Antibody Fv variants against a bacterial DUF2442 domain-containing protein

The starting design is an antibody Fv that sits on a bacterial DUF2442 domain-containing protein with its CDR-H3 loop against a target strand and the other loops on either side. Everything said here about structure and binding comes from computational prediction rather than measurement.

Target sequence: MKVYQYKSPTGLFLIKPQANGRWGLWFKDDLLGSYHSAMAAADDVYMQATGDYDWDSLDDVDIPTDISEWEVVAR

Starting design: VH: QVQLQESGPGLVKPSQTLSLTCSFSGFSNPKTASDMGWIRQPSGKGLEWLAHIFYNDDKYYNPSLKSRLTISKDTSKNQVSLKITSVTAADTAVYFCAHIRRGFWPFDYWGQGTLVTVSS VL: DIQMTQSTSSLSASVGDRVTITCRASQSIDGYLNWYQQKPGKAVKLLIYYASKLHSGVPSRFSGSGSGTDYTLTISSLQQEDFATYFCQQAYSTVLTFGQGTKLEIK

This is the structural model for those sequences.
Amino acid sequence: MKVYQYKSPTGLFLIKPQANGRWGLWFKDDLLGSYHSAMAAADDVYMQATGDYDWDSLDDVDIPTDISEWEVVAR
Amino acid sequence: QVQLQESGPGLVKPSQTLSLTCSFSGFSNPKTASDMGWIRQPSGKGLEWLAHIFYNDDKYYNPSLKSRLTISKDTSKNQVSLKITSVTAADTAVYFCAHIRRGFWPFDYWGQGTLVTVSS
Amino acid sequence: DIQMTQSTSSLSASVGDRVTITCRASQSIDGYLNWYQQKPGKAVKLLIYYASKLHSGVPSRFSGSGSGTDYTLTISSLQQEDFATYFCQQAYSTVLTFGQGTKLEIK
Repeated sequence: MKVYQYKSPTGLFLIKPQANGRWGLWFKDDLLGSYHSAMAAADDVYMQATGDYDWDSLDDVDIPTDISEWEVVAR
Repeated sequence: QVQLQESGPGLVKPSQTLSLTCSFSGFSNPKTASDMGWIRQPSGKGLEWLAHIFYNDDKYYNPSLKSRLTISKDTSKNQVSLKITSVTAADTAVYFCAHIRRGFWPFDYWGQGTLVTVSS
Repeated sequence: DIQMTQSTSSLSASVGDRVTITCRASQSIDGYLNWYQQKPGKAVKLLIYYASKLHSGVPSRFSGSGSGTDYTLTISSLQQEDFATYFCQQAYSTVLTFGQGTKLEIK
């Protein structure tokens, strides 16, 4: 199973498999959301709609536009 | 500040189409502001989810009513709408719109609701 | 459909009490459960999402717990403004369902 990583200026994002084919979005060891696809999780990071106030209000940050720009760090 | 306002006809005759509109404003992230659902509550009863729509036009319907429901959005007007066809007295309820988040699918902001009565 | 059961339709309690409201799912829902507060004439408020996560602006006296089929909402020290009806809702399925509600009344 793949694990996706984005090392952001404010912390480490991980998109990791969960049970039932879901994908967890983790930020600094906090689970921010559970998604039906890794793409949906990556989209919320790009859209800054994660529910983490500091990330969602951050200005002037270069964010991966979709899951294909994330680093794959495990299988 | 987030504001959601339902607009509906108040009174609808049986067999007609009920049309509801949710107008929204004040979201800090306008790109996901149109992620909305509709929930209804008959007098003195519990909550029944009807439908929701996400910004990418993904739509989900309560299967017990699916043939009668149509949800749509108009991002240029900051509106999400619901139509319910062929209404009966069983459709009499307070109708709420509520914003939904894609992570965990909670309804994080709700309107005040609008009463719709189906009566001849 | 996943049925959500709140076995208690009404509770009476006093200010300062510890109150627990329960919700049971007809199948395991893996923590995909949200809690809401409803007062007459007011917008419904999200309290807890994903079983135990506190929504922004919600007082810390509210907490959620549970797993599998059994979930609880706890108010650690009841305040006057907490008298309301409380609903659970599952999001394990794409077909969302609510419990029937538990009305918390002043004793």

Binder residues are marked HC (heavy chain) or LC (light chain) and numbered sequentially along each chain, not by an antibody scheme. In CDR-H3, HC F104 lies along target strand residues L31 to S34, HC W105 rests on target H36, and HC R102 forms a salt bridge with target D44. On one side, HC K31 and HC Y55 lean on the target's helical M47, while HC N29 hydrogen-bonds to the backbone there. On the other, LC Y50 meets target L31, LC K53 pairs with target D30, and LC Y32, A91 and Y92 gather around target R22. Each mutant is made from, and compared with, the best design so far, called the baseline.

1. With LC Y50R, predicted binding comes out weaker than for the baseline. The CDR-L2 tyrosine lies against target L31, whereas the arginine cannot be placed reliably. A flexible, charged side chain is probably a poor partner for that leucine, and the tyrosine stays.

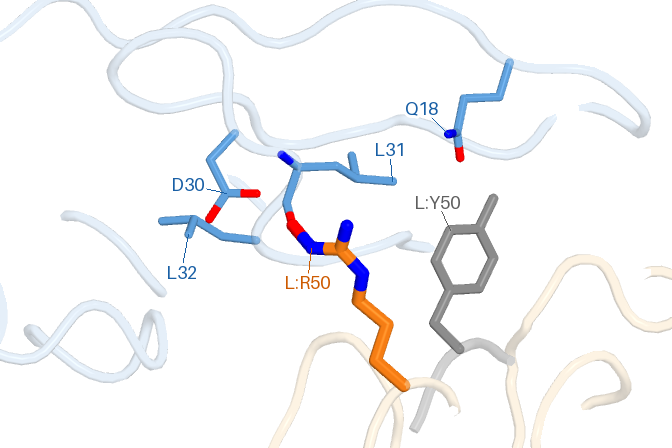
LC Y50R with target Q18, D30, L31 and L32, showing the old side chain in gray, the new in orange and the target residues in blue. Dashes in these pictures mark polar contacts in a single prediction; the description keeps to bonds found in a majority of the models.

2. HC K31F is expected to leave binding about as is. In CDR-H1, phenylalanine rests on target M47 as lysine does, while HC N29 loses its hydrogen bond to the target Q48 backbone. Extra hydrophobicity here seems to bring no net gain, so the baseline stands.

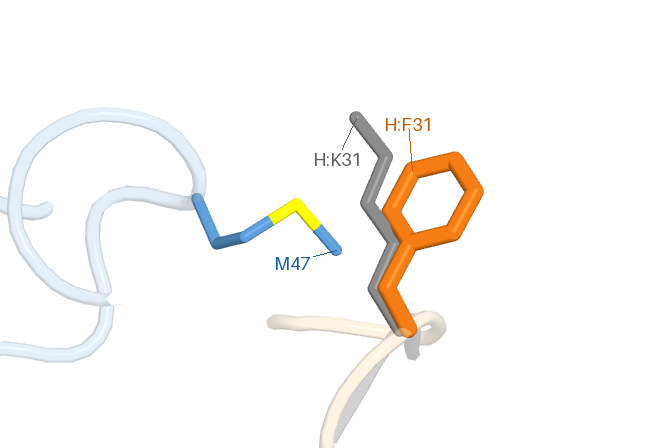
HC K31F beside target M47.

3. Following HC F104R, the modelled complex shows severely impaired binding. The phenylalanine covers target L31, L32, G33 and S34, but the arginine's position is uncertain. This stretch of strand may accommodate a long, charged side chain badly, and the replacement is dropped.

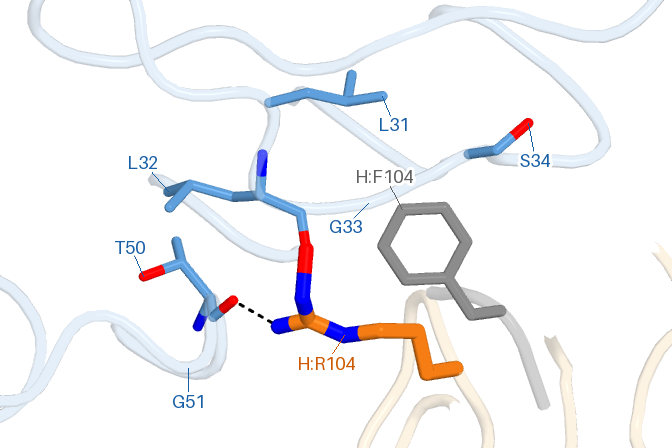
HC F104R with target L31 to S34, T50 and G51.

4. The predicted grip of the HC Y55T mutant neither tightens nor loosens appreciably. Threonine gives up the CDR-H2 tyrosine's packing against target M47 and makes no lasting contact of its own. Elsewhere LC D30 gains a hydrogen bond to target N20, and the baseline is unchanged.

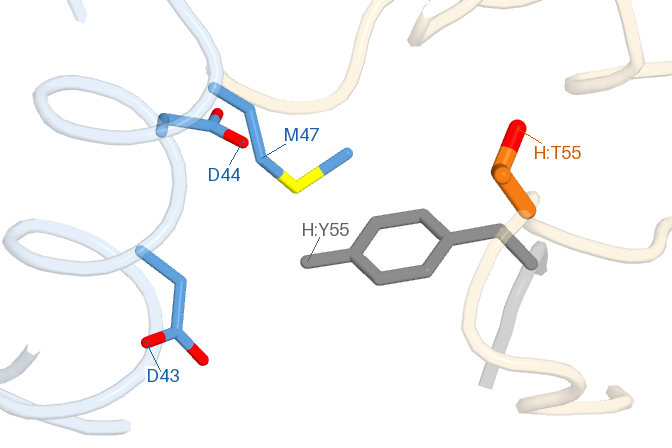
HC Y55T near target D43, D44 and M47.

5. With HC Y55S, computed binding comes out about equal to the baseline, which is kept. Serine also loses touch with target M47, this time with no gain elsewhere. Taken with threonine, this suggests that the tyrosine's contact contributes little overall.

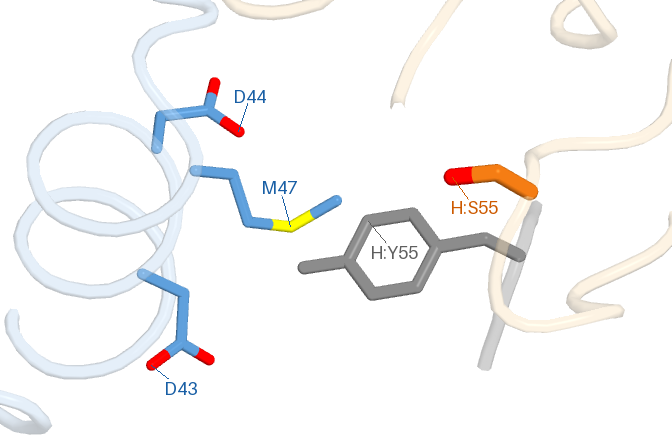
HC Y55S near target D43, D44 and M47.

6. LC Y92T is expected to make little difference to binding and is not retained. This CDR-L3 position stops packing against target N20 but keeps its backbone hydrogen bond to target R22. That bond needs no aromatic ring, which may explain the tolerance.

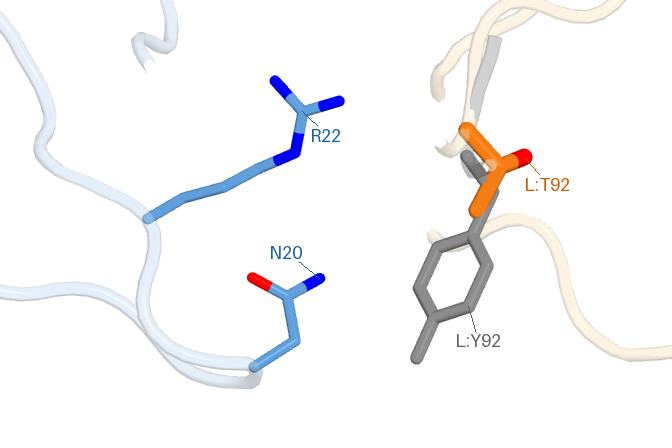
LC Y92T with target N20 and R22.

7. Following LC D30T, the complex shows essentially unchanged predicted binding. Aspartate and threonine both merely graze target N20 from CDR-L1, so removing the charge probably has little to disturb. The aspartate stays.

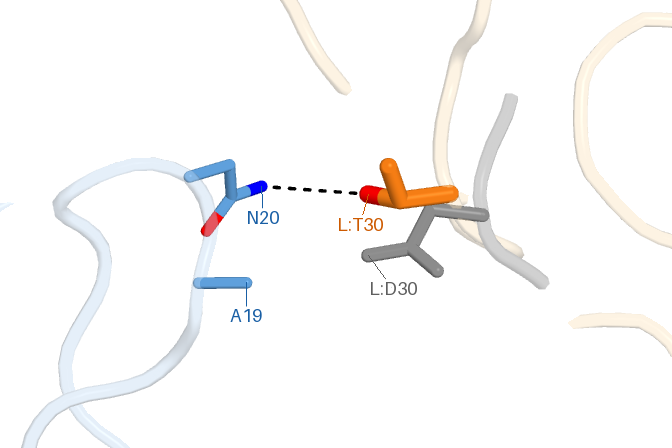
LC D30T beside target A19 and N20.

8. The modelled grip of the LC Y32P mutant holds about level. The CDR-L1 tyrosine hydrogen-bonds to target Q18 and S34 and packs against target R22 and S34, while proline maintains no stable contact. Those interactions apparently bring little net benefit, and the baseline stands.

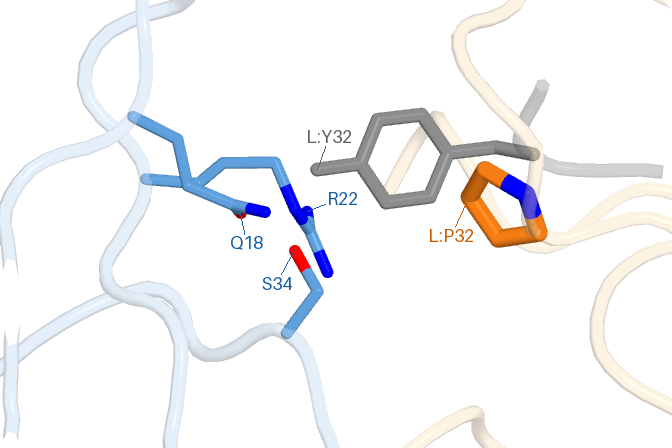
LC Y32P with target Q18, R22 and S34.

9. With HC T32M, predicted binding comes out much the same as for the baseline. The CDR-H1 threonine brushes target A49, and the longer methionine only skims target M47 and A49, probably burying little more surface. HC Y55 picks up packing against target D43, but the mutant is not carried forward.

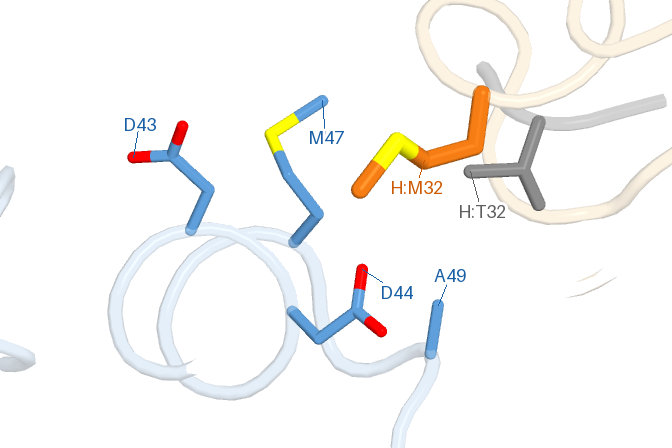
HC T32M with target D43, D44, M47 and A49.

10. HC Y55W is expected to improve binding. Tryptophan keeps the tyrosine's contact with target M47 and also lies against target D43, one helical turn away. The broader ring plausibly covers enough of the helix to add what tyrosine, threonine and serine cannot. This mutant becomes the baseline.

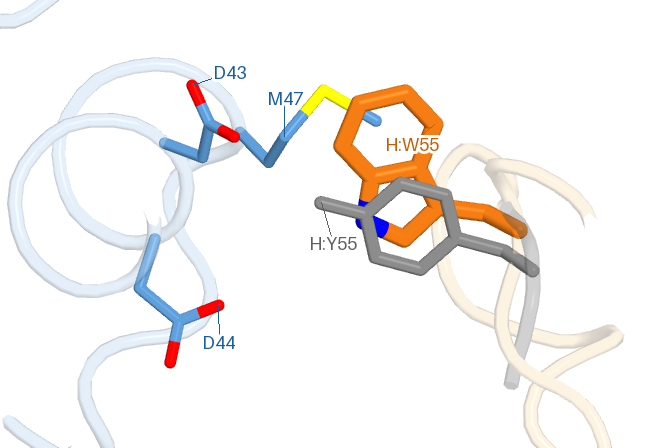
HC Y55W near target D43, D44 and M47.

11. Following HC G103S, the modelled complex shows roughly unchanged binding. The CDR-H3 glycine makes a backbone-to-backbone hydrogen bond with target S34; serine also bonds to that backbone and packs against target Y35. HC R102 gains a salt bridge with target D43, and HC F104 a backbone bond with target S34. However, HC F104 comes off target L31 and L32, and LC Y50 off target L31. Gains and losses may cancel, and glycine stays.

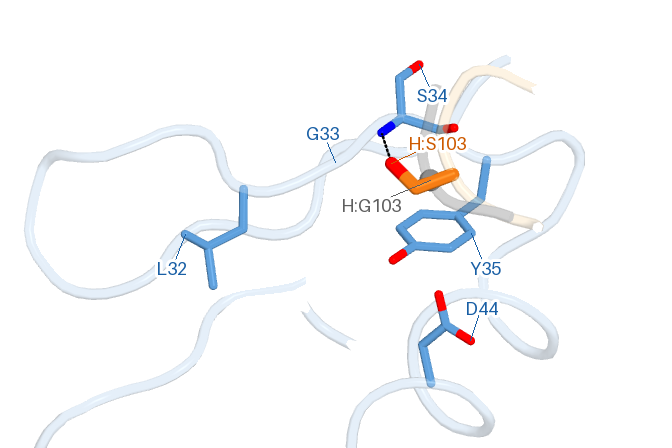
HC G103S with target L32 to Y35 and D44.

12. The predicted grip of the HC K31R mutant tightens. Arginine rests on target M47 just as lysine does, so these contacts do not explain the gain. Since phenylalanine makes no difference on the earlier baseline, the guanidinium's reach and hydrogen bonding may matter more than bulk. HC K31R joins HC Y55W in the baseline.

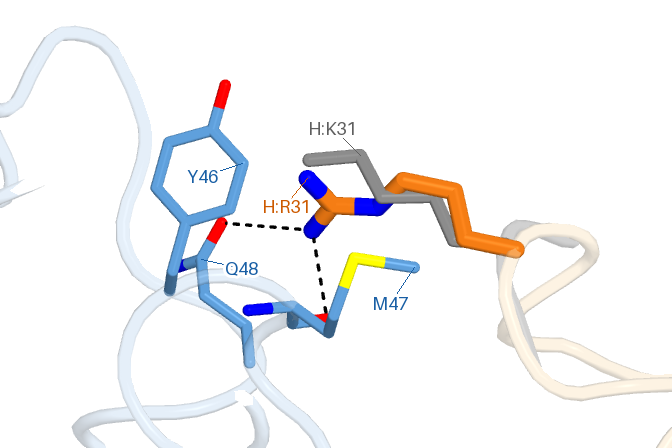
HC K31R beside target Y46, M47 and Q48.

13. With HC G103S, now alongside HC K31R, computed binding comes out weaker than for the baseline. Here glycine only grazes target G33, S34, Y35 and D44, and serine again bonds to the target S34 backbone and meets target Y35. LC K53, though, loses its salt bridge with target D30 and its hydrogen bond to the target L31 backbone. Both serine mutants shed light-chain contacts, hinting that a side chain here shifts how the Fv sits. Glycine is retained.

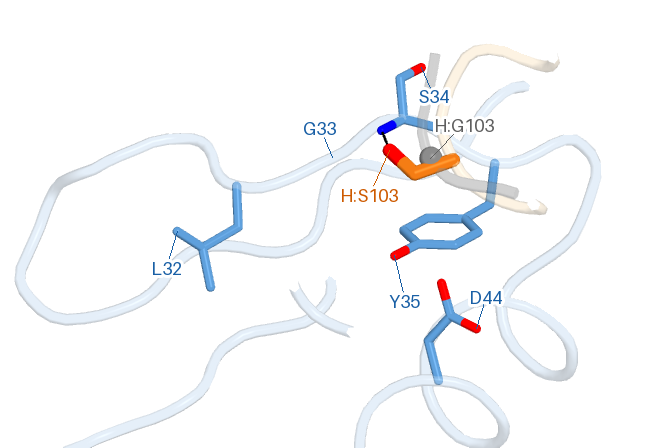
HC G103S with target L32, G33, S34, Y35 and D44.

14. HC F104N is expected to leave binding about where it is. Asparagine loses the ring's packing along the strand, but keeps the backbone pairing with target S34 and adds a hydrogen bond to that backbone. HC R102 also gains a salt bridge with target D43. These polar contacts may compensate, so the damage from arginine at HC 104 probably reflects more than losing the ring. Phenylalanine stays.

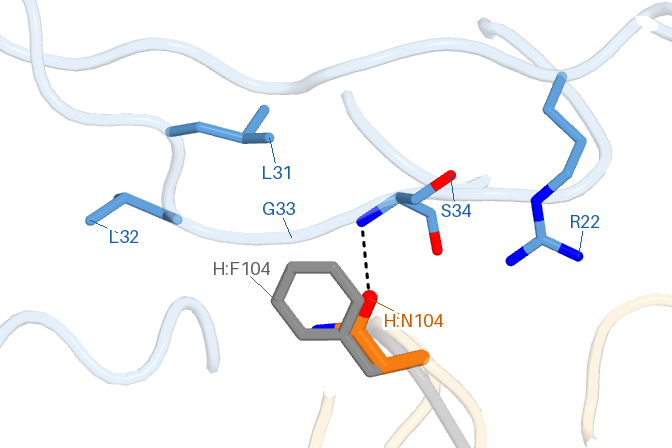
HC F104N with target R22 and L31 to S34.

15. Following LC Y32L, the complex shows improved predicted binding, and the replacement is kept. In this baseline the tyrosine hydrogen-bonds to target Q18, N20 and S34 and packs against target R22 and S34; leucine retains only the R22 packing. Perhaps tyrosine's bonds barely repay the cost of shedding water, while leucine avoids that cost and supplies a nonpolar contact that proline lacks.

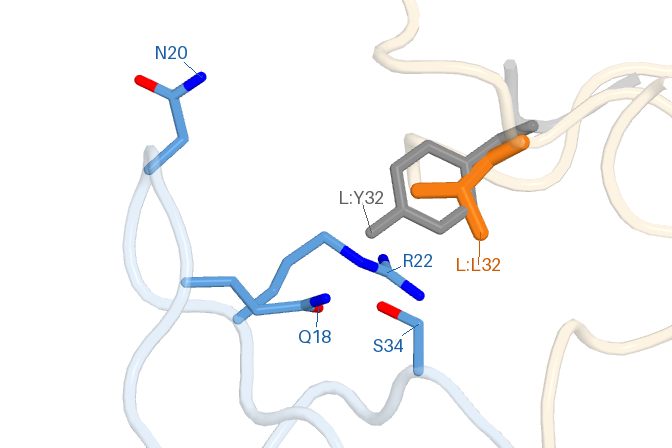
LC Y32L with target Q18, N20, R22 and S34.

The best design overall carries HC K31R, HC Y55W and LC Y32L. It is predicted to bind far better than the start, and its interface is modelled with confidence.

Final design: VH: QVQLQESGPGLVKPSQTLSLTCSFSGFSNPRTASDMGWIRQPSGKGLEWLAHIFWNDDKYYNPSLKSRLTISKDTSKNQVSLKITSVTAADTAVYFCAHIRRGFWPFDYWGQGTLVTVSS VL: DIQMTQSTSSLSASVGDRVTITCRASQSIDGLLNWYQQKPGKAVKLLIYYASKLHSGVPSRFSGSGSGTDYTLTISSLQQEDFATYFCQQAYSTVLTFGQGTKLEIK

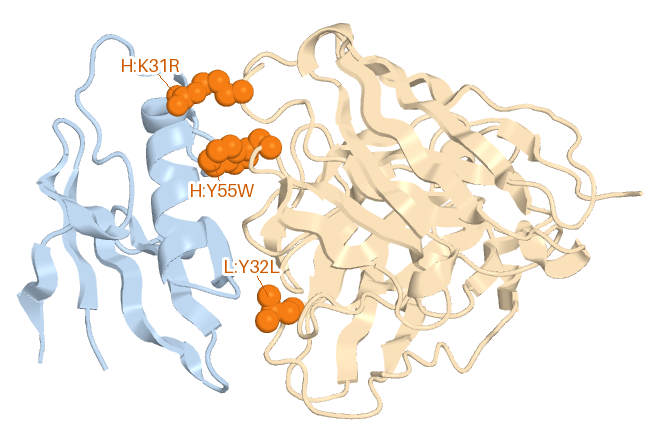
The whole final complex, with the target pale blue, the binder pale orange and the side chains of HC R31, HC W55 and LC L32 as orange spheres.

The predictions favor a binder that holds both the target's helix and its strand. At the helix, that means a broad aromatic at HC 55 across target D43 and M47, and arginine at HC 31, which in the final model rests on target M47 and hydrogen-bonds to the target Y46 backbone. Along the strand, they favor a packing ring or a compact hydrogen-bonding amide at HC 104, glycine at HC 103 and tyrosine at LC 50, probably supported by LC K53 pairing with target D30. Against target R22, the preference at LC 32 is for a medium-sized aliphatic side chain, leucine. LC 30, LC 92 and HC 32 tolerate the replacements tried. The predictions argue against serine at HC 103, arginine at LC 50 and, most strongly, arginine at HC 104.